Designing a minibinder for a bacterial copper-binding protein

The target is a copper-binding protein from Alphaproteobacteria, or possibly one domain of it.

Target sequence: MKFAFALVASLAIVGAAQAQDHGGHGGHAGHEASAAAVEGIGVVRAIDAKKASITINHEPIKALNWPQMTMPFKVSDPAVLANVKVGAKVRFTLKDKKITAIRPF

The site centres on the target's N65 to K74, a loop running into a strand, with L94 and K97 alongside. It offers nonpolar side chains, including W66, M69, M71 and F73, bordered by lysines. The binder is a 70-residue helical protein.

Starting binder: MLARIRRLLAFIENIARKRRRVEEAAPLLRELRRLRRRAGPGGAFSREEERMIEGYSLIAEMLRDYLRSQ

Structure prediction before any mutation:
């Protein structure tokens, strides 16, 4: 099984900073606030409106310690997928493990 | 330990990229859950390792939820 994936290094900040309870640097945001919204950027690879899902090749998301990857996401409301097209670069909001908003980049 | 975590995370990303292997995530979810239990306060992991385990544990949970909704 080959792991030589460049998942590397994307962890520069996220766990930083207890001082971030106030929304300063955000390091402690991981306390119990797993419901906090996080934003990502990526290119839409597939949309399945019937299953309320969207597959995005997203850039690293430092707040979550996520590398660049292509991942399927559920959306919180099918309307979130309105006007979203495959191939578009988008800015999206992730909350409670679902995408709650998608906007043009 | 860190190398093992990296292997697990790369495998999960491979599953997510290819979709057809998503059903293979179950062993990885179990392993990540086991590591997460050991990574808590007083665990033997570095702070960087703890952050990686947290991030990829969330990925694994989201992939599982996605599979259940298919």
């Amino acid at each position: 099984m080959k792991f030589a994936f460049a998942l590397v290094a994307s962890l520069a900040i996220v766990g930083a900073a207890q001082a971030q309870d106030h929304g300063g640097h955000g390091g402690h945001a991981g306390h119990e606030a797993s419901a906090a919204a996080v934003e990502g950027i990526g290119v839409v690879r597939a949309i399945d409106a019937k299953k309320a899902s969207i597959t995005i090749n997203h850039e690293p998301i430092k707040a979550l310690n996520w590398p660049q990857m292509t991942m399927p996401f559920k959306v919180s409301d099918p309307a979130v997928l309105a006007n979203v097209k495959v191939g578009a670069k988008v800015r999206f909001t992730l909350k409670d493990k679902k995408i709650t908003a998608i906007r043009p980049f | 330990m860190l190398a093992r975590i990296r292997r697990l995370l790369a495998f999960i990303e491979n599953i997510a990229r290819k979709r057809r292997r998503v059903e293979e995530a179950a062993p990885l979810l179990r392993e990540l859950r086991r590591l997460r239990r050991r990574a808590g306060p007083g665990g033997a992991f570095s702070r960087e390792e703890e952050r990686m385990i947290e991030g990829y544990s969330l990925i694994a949970e989201m992939l599982r939820d996605y599979l259940r909704s298919q």

At the outset, the binder engages mainly through helix 3. Its L58, I59, M62 and L63 cover the nonpolar patch, and its D65 forms a salt bridge with target K97. All structures and rankings here come from computation, and none has been measured in an experiment. Each candidate is compared with the parent, the best design up to that point. Substitutions always refer to the binder.

1. What does I59F, in the middle of helix 3, do? Result: The candidate ranks lower and is set aside. Phenylalanine lies against target W66, M69 and M71, just as isoleucine does, but the binder shifts and its L63 loses contact with target M71 and P72. The larger ring probably fits only at a neighbour's expense.

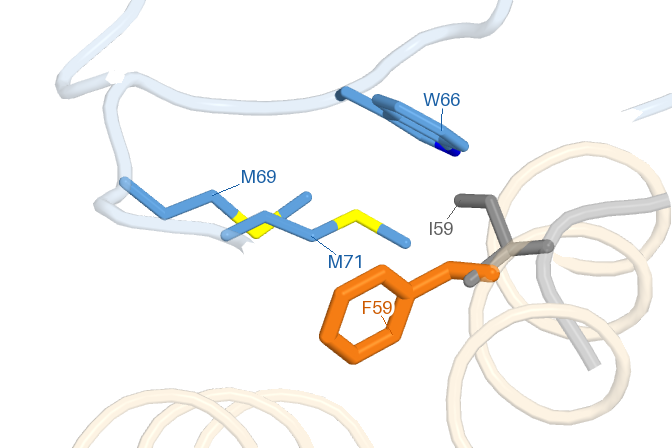
I59F beside target W66, M69 and M71, with the old side chain in gray, the new one in orange and the target's residues in blue. Each close-up shows one of several predicted models, with close polar atoms joined by dashes; the description keeps to bonds found in a majority of the models.

2. What happens with R7A in helix 1? Result: The rank is about the same, so the parent stays. Neither arginine nor alanine holds a steady contact with the target. The pose moves, but the long, charged side chain appears dispensable here.

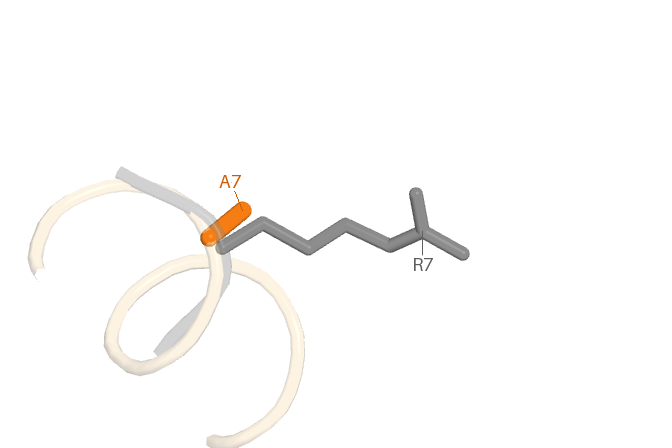
R7A, with the old binder overlaid on the new pose and no target residue near enough to draw.

3. How does R17S, further along helix 1, fare? Result: It ranks level with the parent and is not kept. Arginine only grazes target T70, and serine has no lasting contact as the pose shifts. So faint a touch probably contributes little.

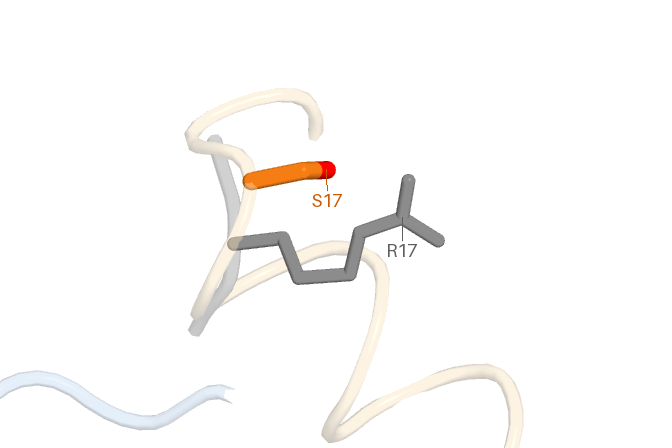
R17S, with the old binder overlaid on the new pose and no target residue within drawing range.

4. What follows from M52R in helix 3? Result: The candidate ranks far higher and becomes the parent. Methionine has no steady partner, whereas arginine hydrogen-bonds to the backbone of target N65 and rests against target P67. Arginine suits an exposed loop, since its long stem can lie on a proline while its tip donates hydrogen bonds. These additions plausibly outweigh two costs of the shifted pose: binder L63 leaves target M71, and binder R21 comes near the like charge of target K51.

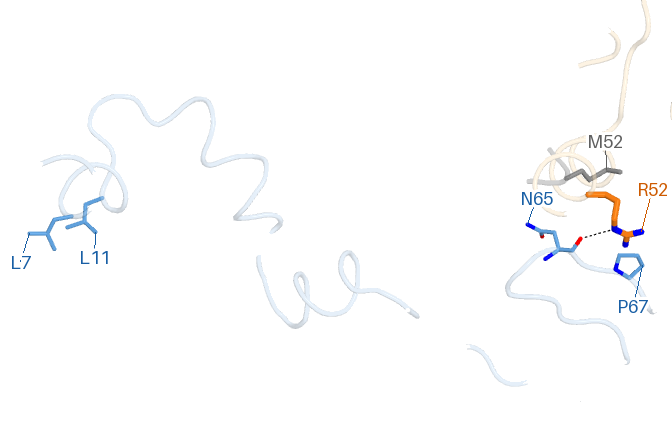
M52R with target L7, L11, N65 and P67.

5. What is the effect of Q70Y at the binder's C-terminus? Result: The ranking hardly moves, and glutamine stays. Tyrosine keeps the contact with target K51 and adds a hydrogen bond to target D48, while binder R21 moves away from that lysine. Both changes look helpful, but a bond made by an exposed chain end competes with water and may be worth little.

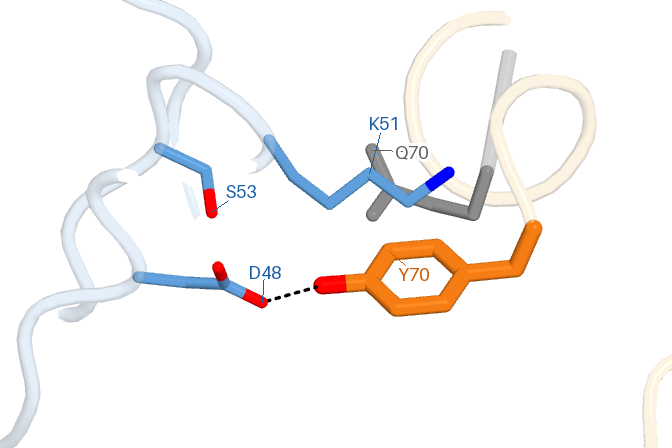
Q70Y with target D48, K51 and S53.

6. How does S57M in helix 3 compare? Result: It ranks below the parent and is dropped. Neither side chain makes steady contact with the target, yet the binder adopts a different pose. The contacts at this position do not explain the decline.

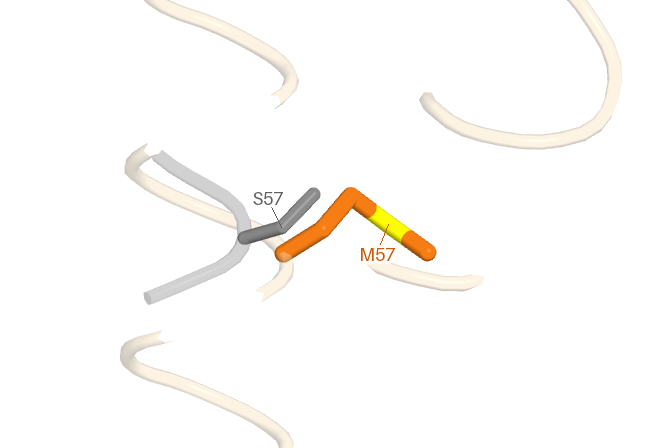
S57M, with the old binder overlaid on the new pose and no target residue close enough to show.

7. What does I59V do in helix 3? Result: This candidate ranks lower, so isoleucine remains. Valine still meets target W66, M69 and M71, and binder Q70 gains a hydrogen bond to target K51. Being one carbon shorter, valine may fill the space less completely. With phenylalanine also ranking lower, the position seems to favor isoleucine's particular size and shape.

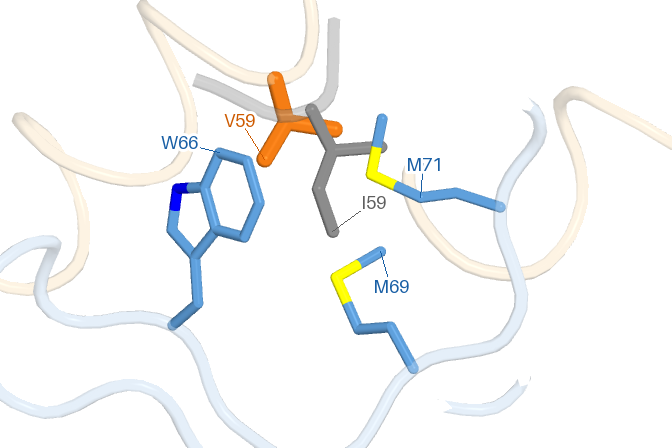
I59V with target W66, M69 and M71.

8. What comes of R51N in helix 3? Result: The rank is essentially unchanged, and the parent stands. Arginine lies against target N65, while the shorter asparagine only brushes it. That side-chain contact appears to add little.

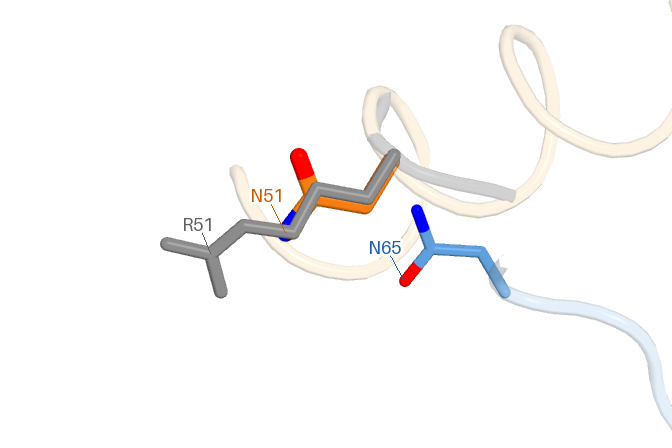
R51N beside target N65, with the old binder overlaid on the new pose.

9. How does E24Y in helix 2 fare? Result: It ranks lower and is discarded. Glutamate touches target P72, and tyrosine spreads across target T70, M71 and P72. The pose shifts, however, and binder R52 loses both its hydrogen bond to target N65 and its contact with target P67. Binder R21 does move clear of target K51, but the ring's wider footprint seems to cost more elsewhere than it earns.

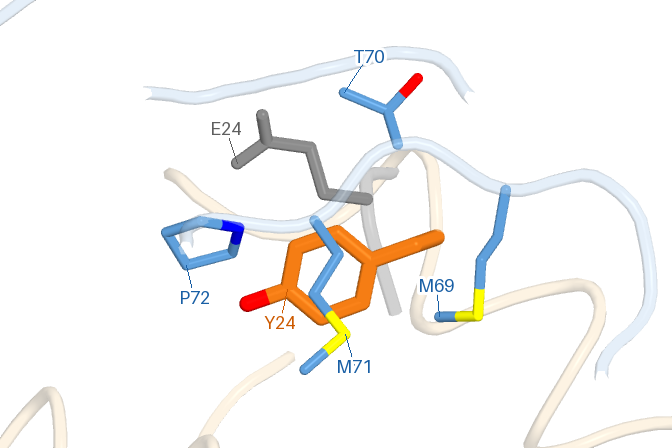
E24Y with target M69, T70, M71 and P72, the old binder overlaid on the new pose.

10. What happens with K18N in helix 1? Result: The parent is retained, as the candidate ranks lower. Neither residue has a steady target contact, but the binder resettles. Its E24 picks up target T70, its L63 regains target M71, and its R21 leaves target K51. Meanwhile, its R51 comes off target N65 and its R52 loses the hydrogen bond there. The effect is presumably indirect, perhaps because asparagine supports a helix less well than lysine.

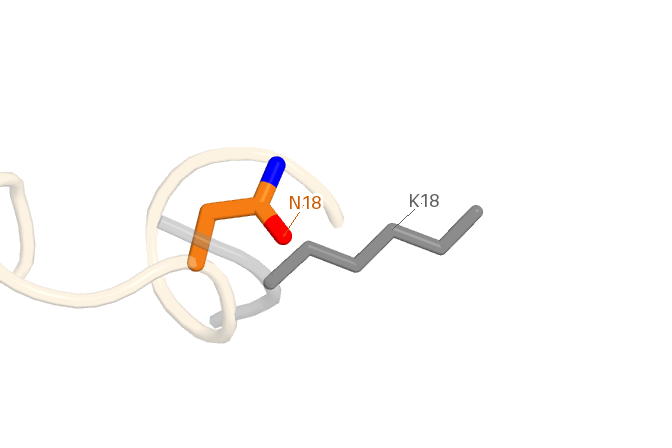
K18N, with the old binder overlaid on the new pose and no target residue near enough to draw.

11. What is the effect of L28Q in helix 2? Result: It ranks lower and is not carried forward. Leucine lightly touches target M69, while glutamine has no steady partner and the binder takes a different pose. A polar amide is a poor match for methionine, and the leucine may also help hold the binder's helices together.

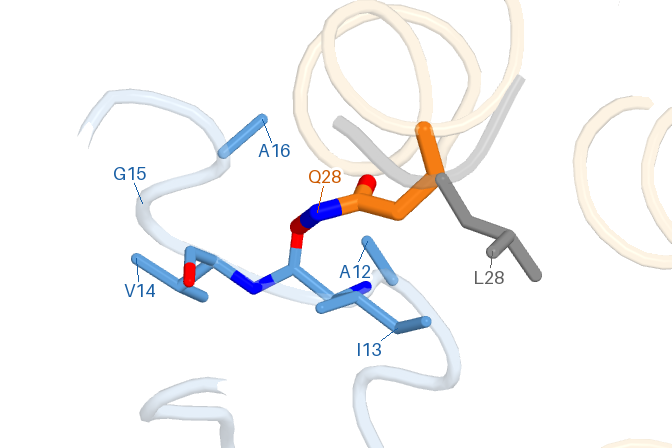
L28Q with target A12, I13, V14, G15 and A16.

12. What does L63F in helix 3 bring? Result: The candidate ranks far lower, and leucine stays. Leucine sits against target P72, but phenylalanine finds no stable contact. In the shifted pose, binder R52 loses its hold on target N65 and P67. Binder L58 reaches target L64 and binder R21 leaves target K51, without making up the loss. As at position 59, an aromatic ring may be too bulky for the space.

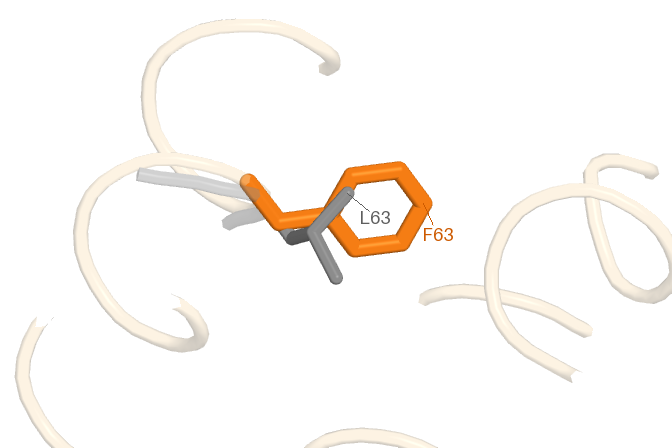
L63F, with the old binder overlaid on the new pose and no target residue within drawing range.

13. How does Y56N in helix 3 compare? Result: It falls far lower in the ranking and is dropped. Tyrosine lies against target P67, a common pairing of aromatic ring and proline. With asparagine, the binder cannot be placed on the target with any confidence, so there are no new contacts to interpret. The small polar side chain probably cannot replace the ring's broad surface.

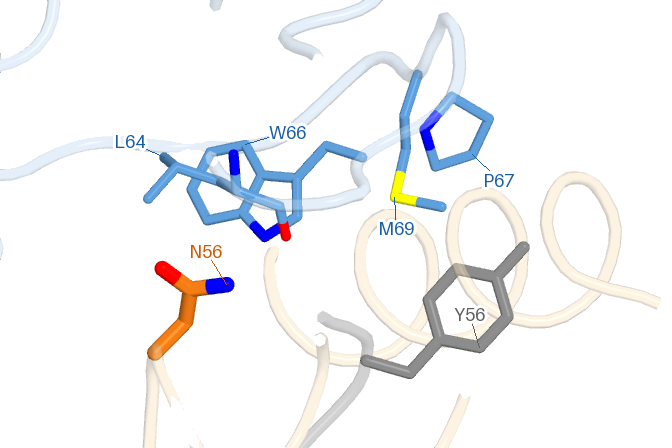
Y56N with target L64, W66, P67 and M69, the variant overlaid on the parent's pose.

14. What follows from E24D in helix 2? Result: This candidate ranks far higher and is the new parent. Where glutamate touches target P72, aspartate lies against target T70, and the two backbones form a hydrogen bond. As the binder shifts, its P27 meets target Q68, its E61 meets target K97, and its R21 moves away from target K51. Binder R51 lets go of target N65, and binder R52 trades its hydrogen bond there for a packing contact. Aspartate keeps the charge and is one carbon shorter, which may let the backbone approach the target strand more closely than glutamate or tyrosine allows.

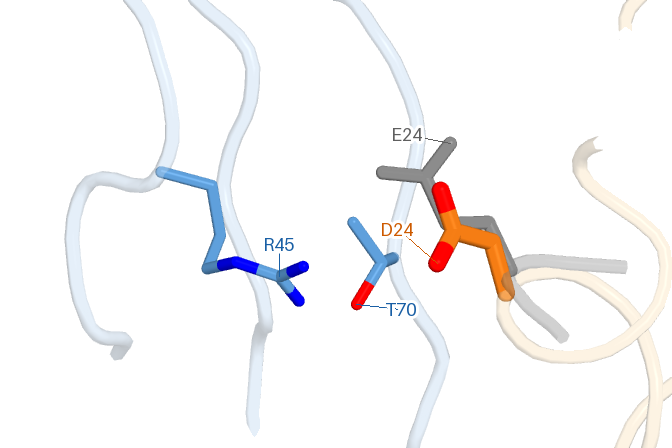
E24D with target R45 and T70, the old binder overlaid on the new pose.

15. What happens with Y56M in helix 3? Result: The candidate ranks far lower, so tyrosine remains. In this parent the ring only skims target N65 and P67, and methionine has no steady contact. Yet the pose shifts and helix 2 loses its grip: binder D24 loses the backbone bond to target T70, binder P27 leaves target Q68, and binder L28 leaves target M69. Since polar and nonpolar replacements both rank far lower, tyrosine may help brace the binder in a way its light target contacts do not reveal.

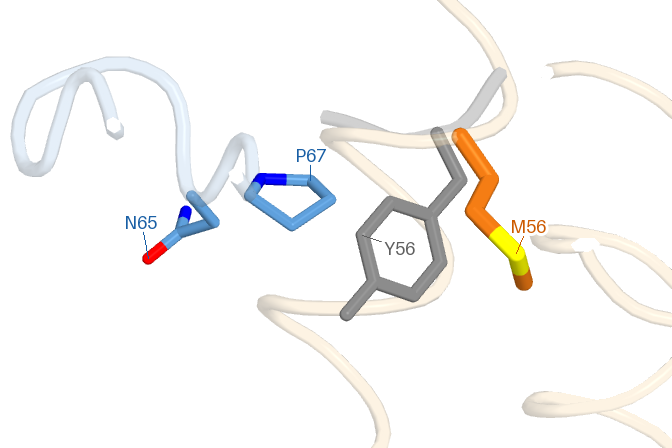
Y56M with target N65 and P67.

16. How does L58I in helix 3 fare? Result: It ranks about even with the parent and is not adopted. Leucine touches target W66 and K97, while isoleucine keeps only W66 in a shifted pose. Nonpolar contact with the tryptophan seems to be the more useful part of this residue's role.

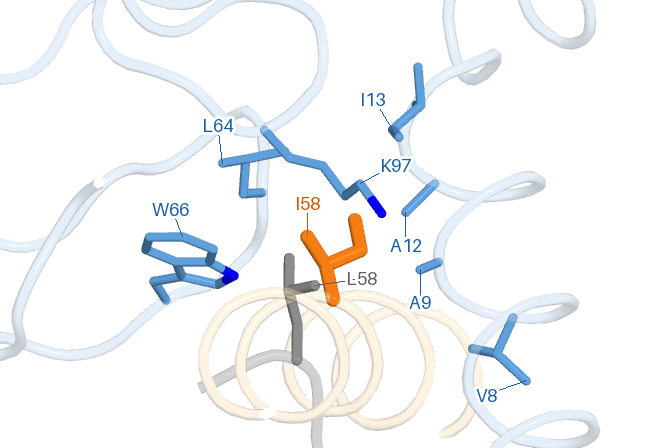
L58I with target W66, L64, K97 and other nearby residues.

17. What does R17G in helix 1 do? Result: It ranks lower and is set aside. Neither residue has a steady target contact, so the interface offers no explanation. Serine made little difference here in an earlier parent, which suggests that the cost comes from glycine's tendency to loosen helices more than from the missing charge.

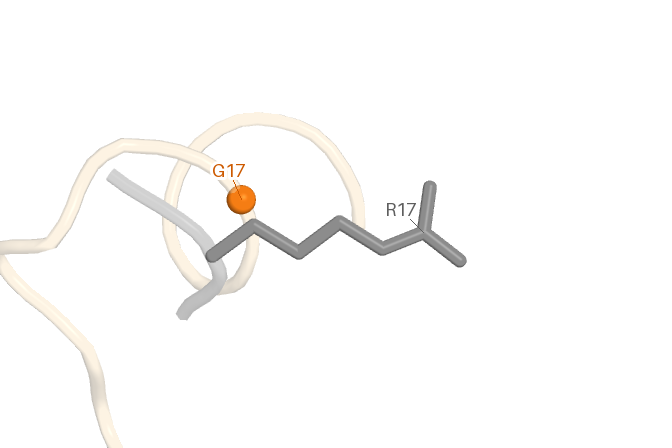
R17G, with no target residue close enough to show.

18. What is the effect of G55Y in helix 3? Result: The candidate ranks far lower, and glycine is kept. The glycine backbone hydrogen-bonds to target W66, whereas the tyrosine version yields no reliable placement on the target. The likely reason is space, as the helix passes close to the target loop here and a ring would obstruct it.

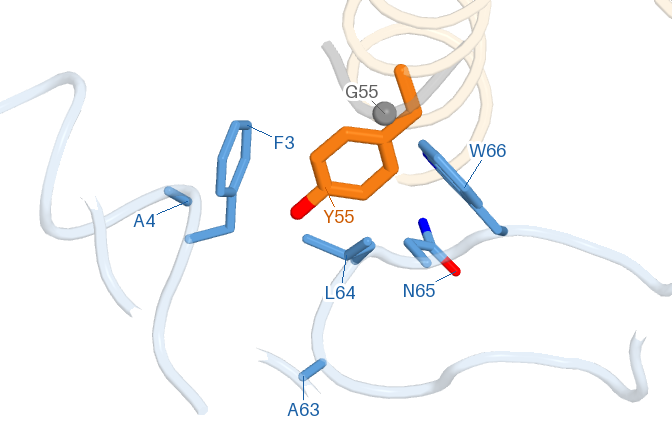
G55Y with target A63, L64, N65, W66 and other nearby residues.

The best design overall carries M52R and E24D. It ranks far higher than the starting binder, and its interface is predicted with confidence.

Final binder: MLARIRRLLAFIENIARKRRRVEDAAPLLRELRRLRRRAGPGGAFSREEERRIEGYSLIAEMLRDYLRSQ

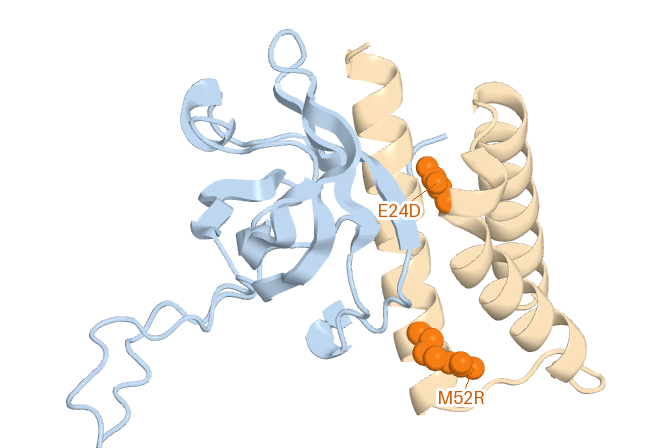
The final complex, with the target in pale blue, the binder in pale orange and the side chains that differ from the start as orange spheres.

For this target, the predictions favor a closely fitted nonpolar face on helix 3. Binder I59 covers target W66, M69 and M71, and binder L63 covers target M71 and P72. Position 58 accepts leucine or isoleucine against target W66. Binder M62, never varied, reaches across target W66, M71, F73, L94 and K97. Beside this core, the predictions favor glycine at binder position 55, tyrosine at 56, and arginine at 52 against target N65.

On helix 2, they favor a short aspartate at binder position 24, whose backbone pairs with target T70, and a nonpolar leucine at 28 against target M69. At the rim, binder E61 and D65 form salt bridges with target K97, binder Y66 lies on target S53, P72 and K74, and binder S69 hydrogen-bonds to target K74, though none of these is tested by substitution. Binder positions 7, 51 and 70 tolerate the replacements tried.

The predictions disfavor aromatic rings at binder positions 24, 55, 59 and 63, a smaller side chain at 59, and the loss of Y56 or L28. They also count against R17G, K18N and S57M, at positions with no steady target contact. An added contact is no guarantee of a higher rank, so each substitution is best judged by what happens across the whole interface.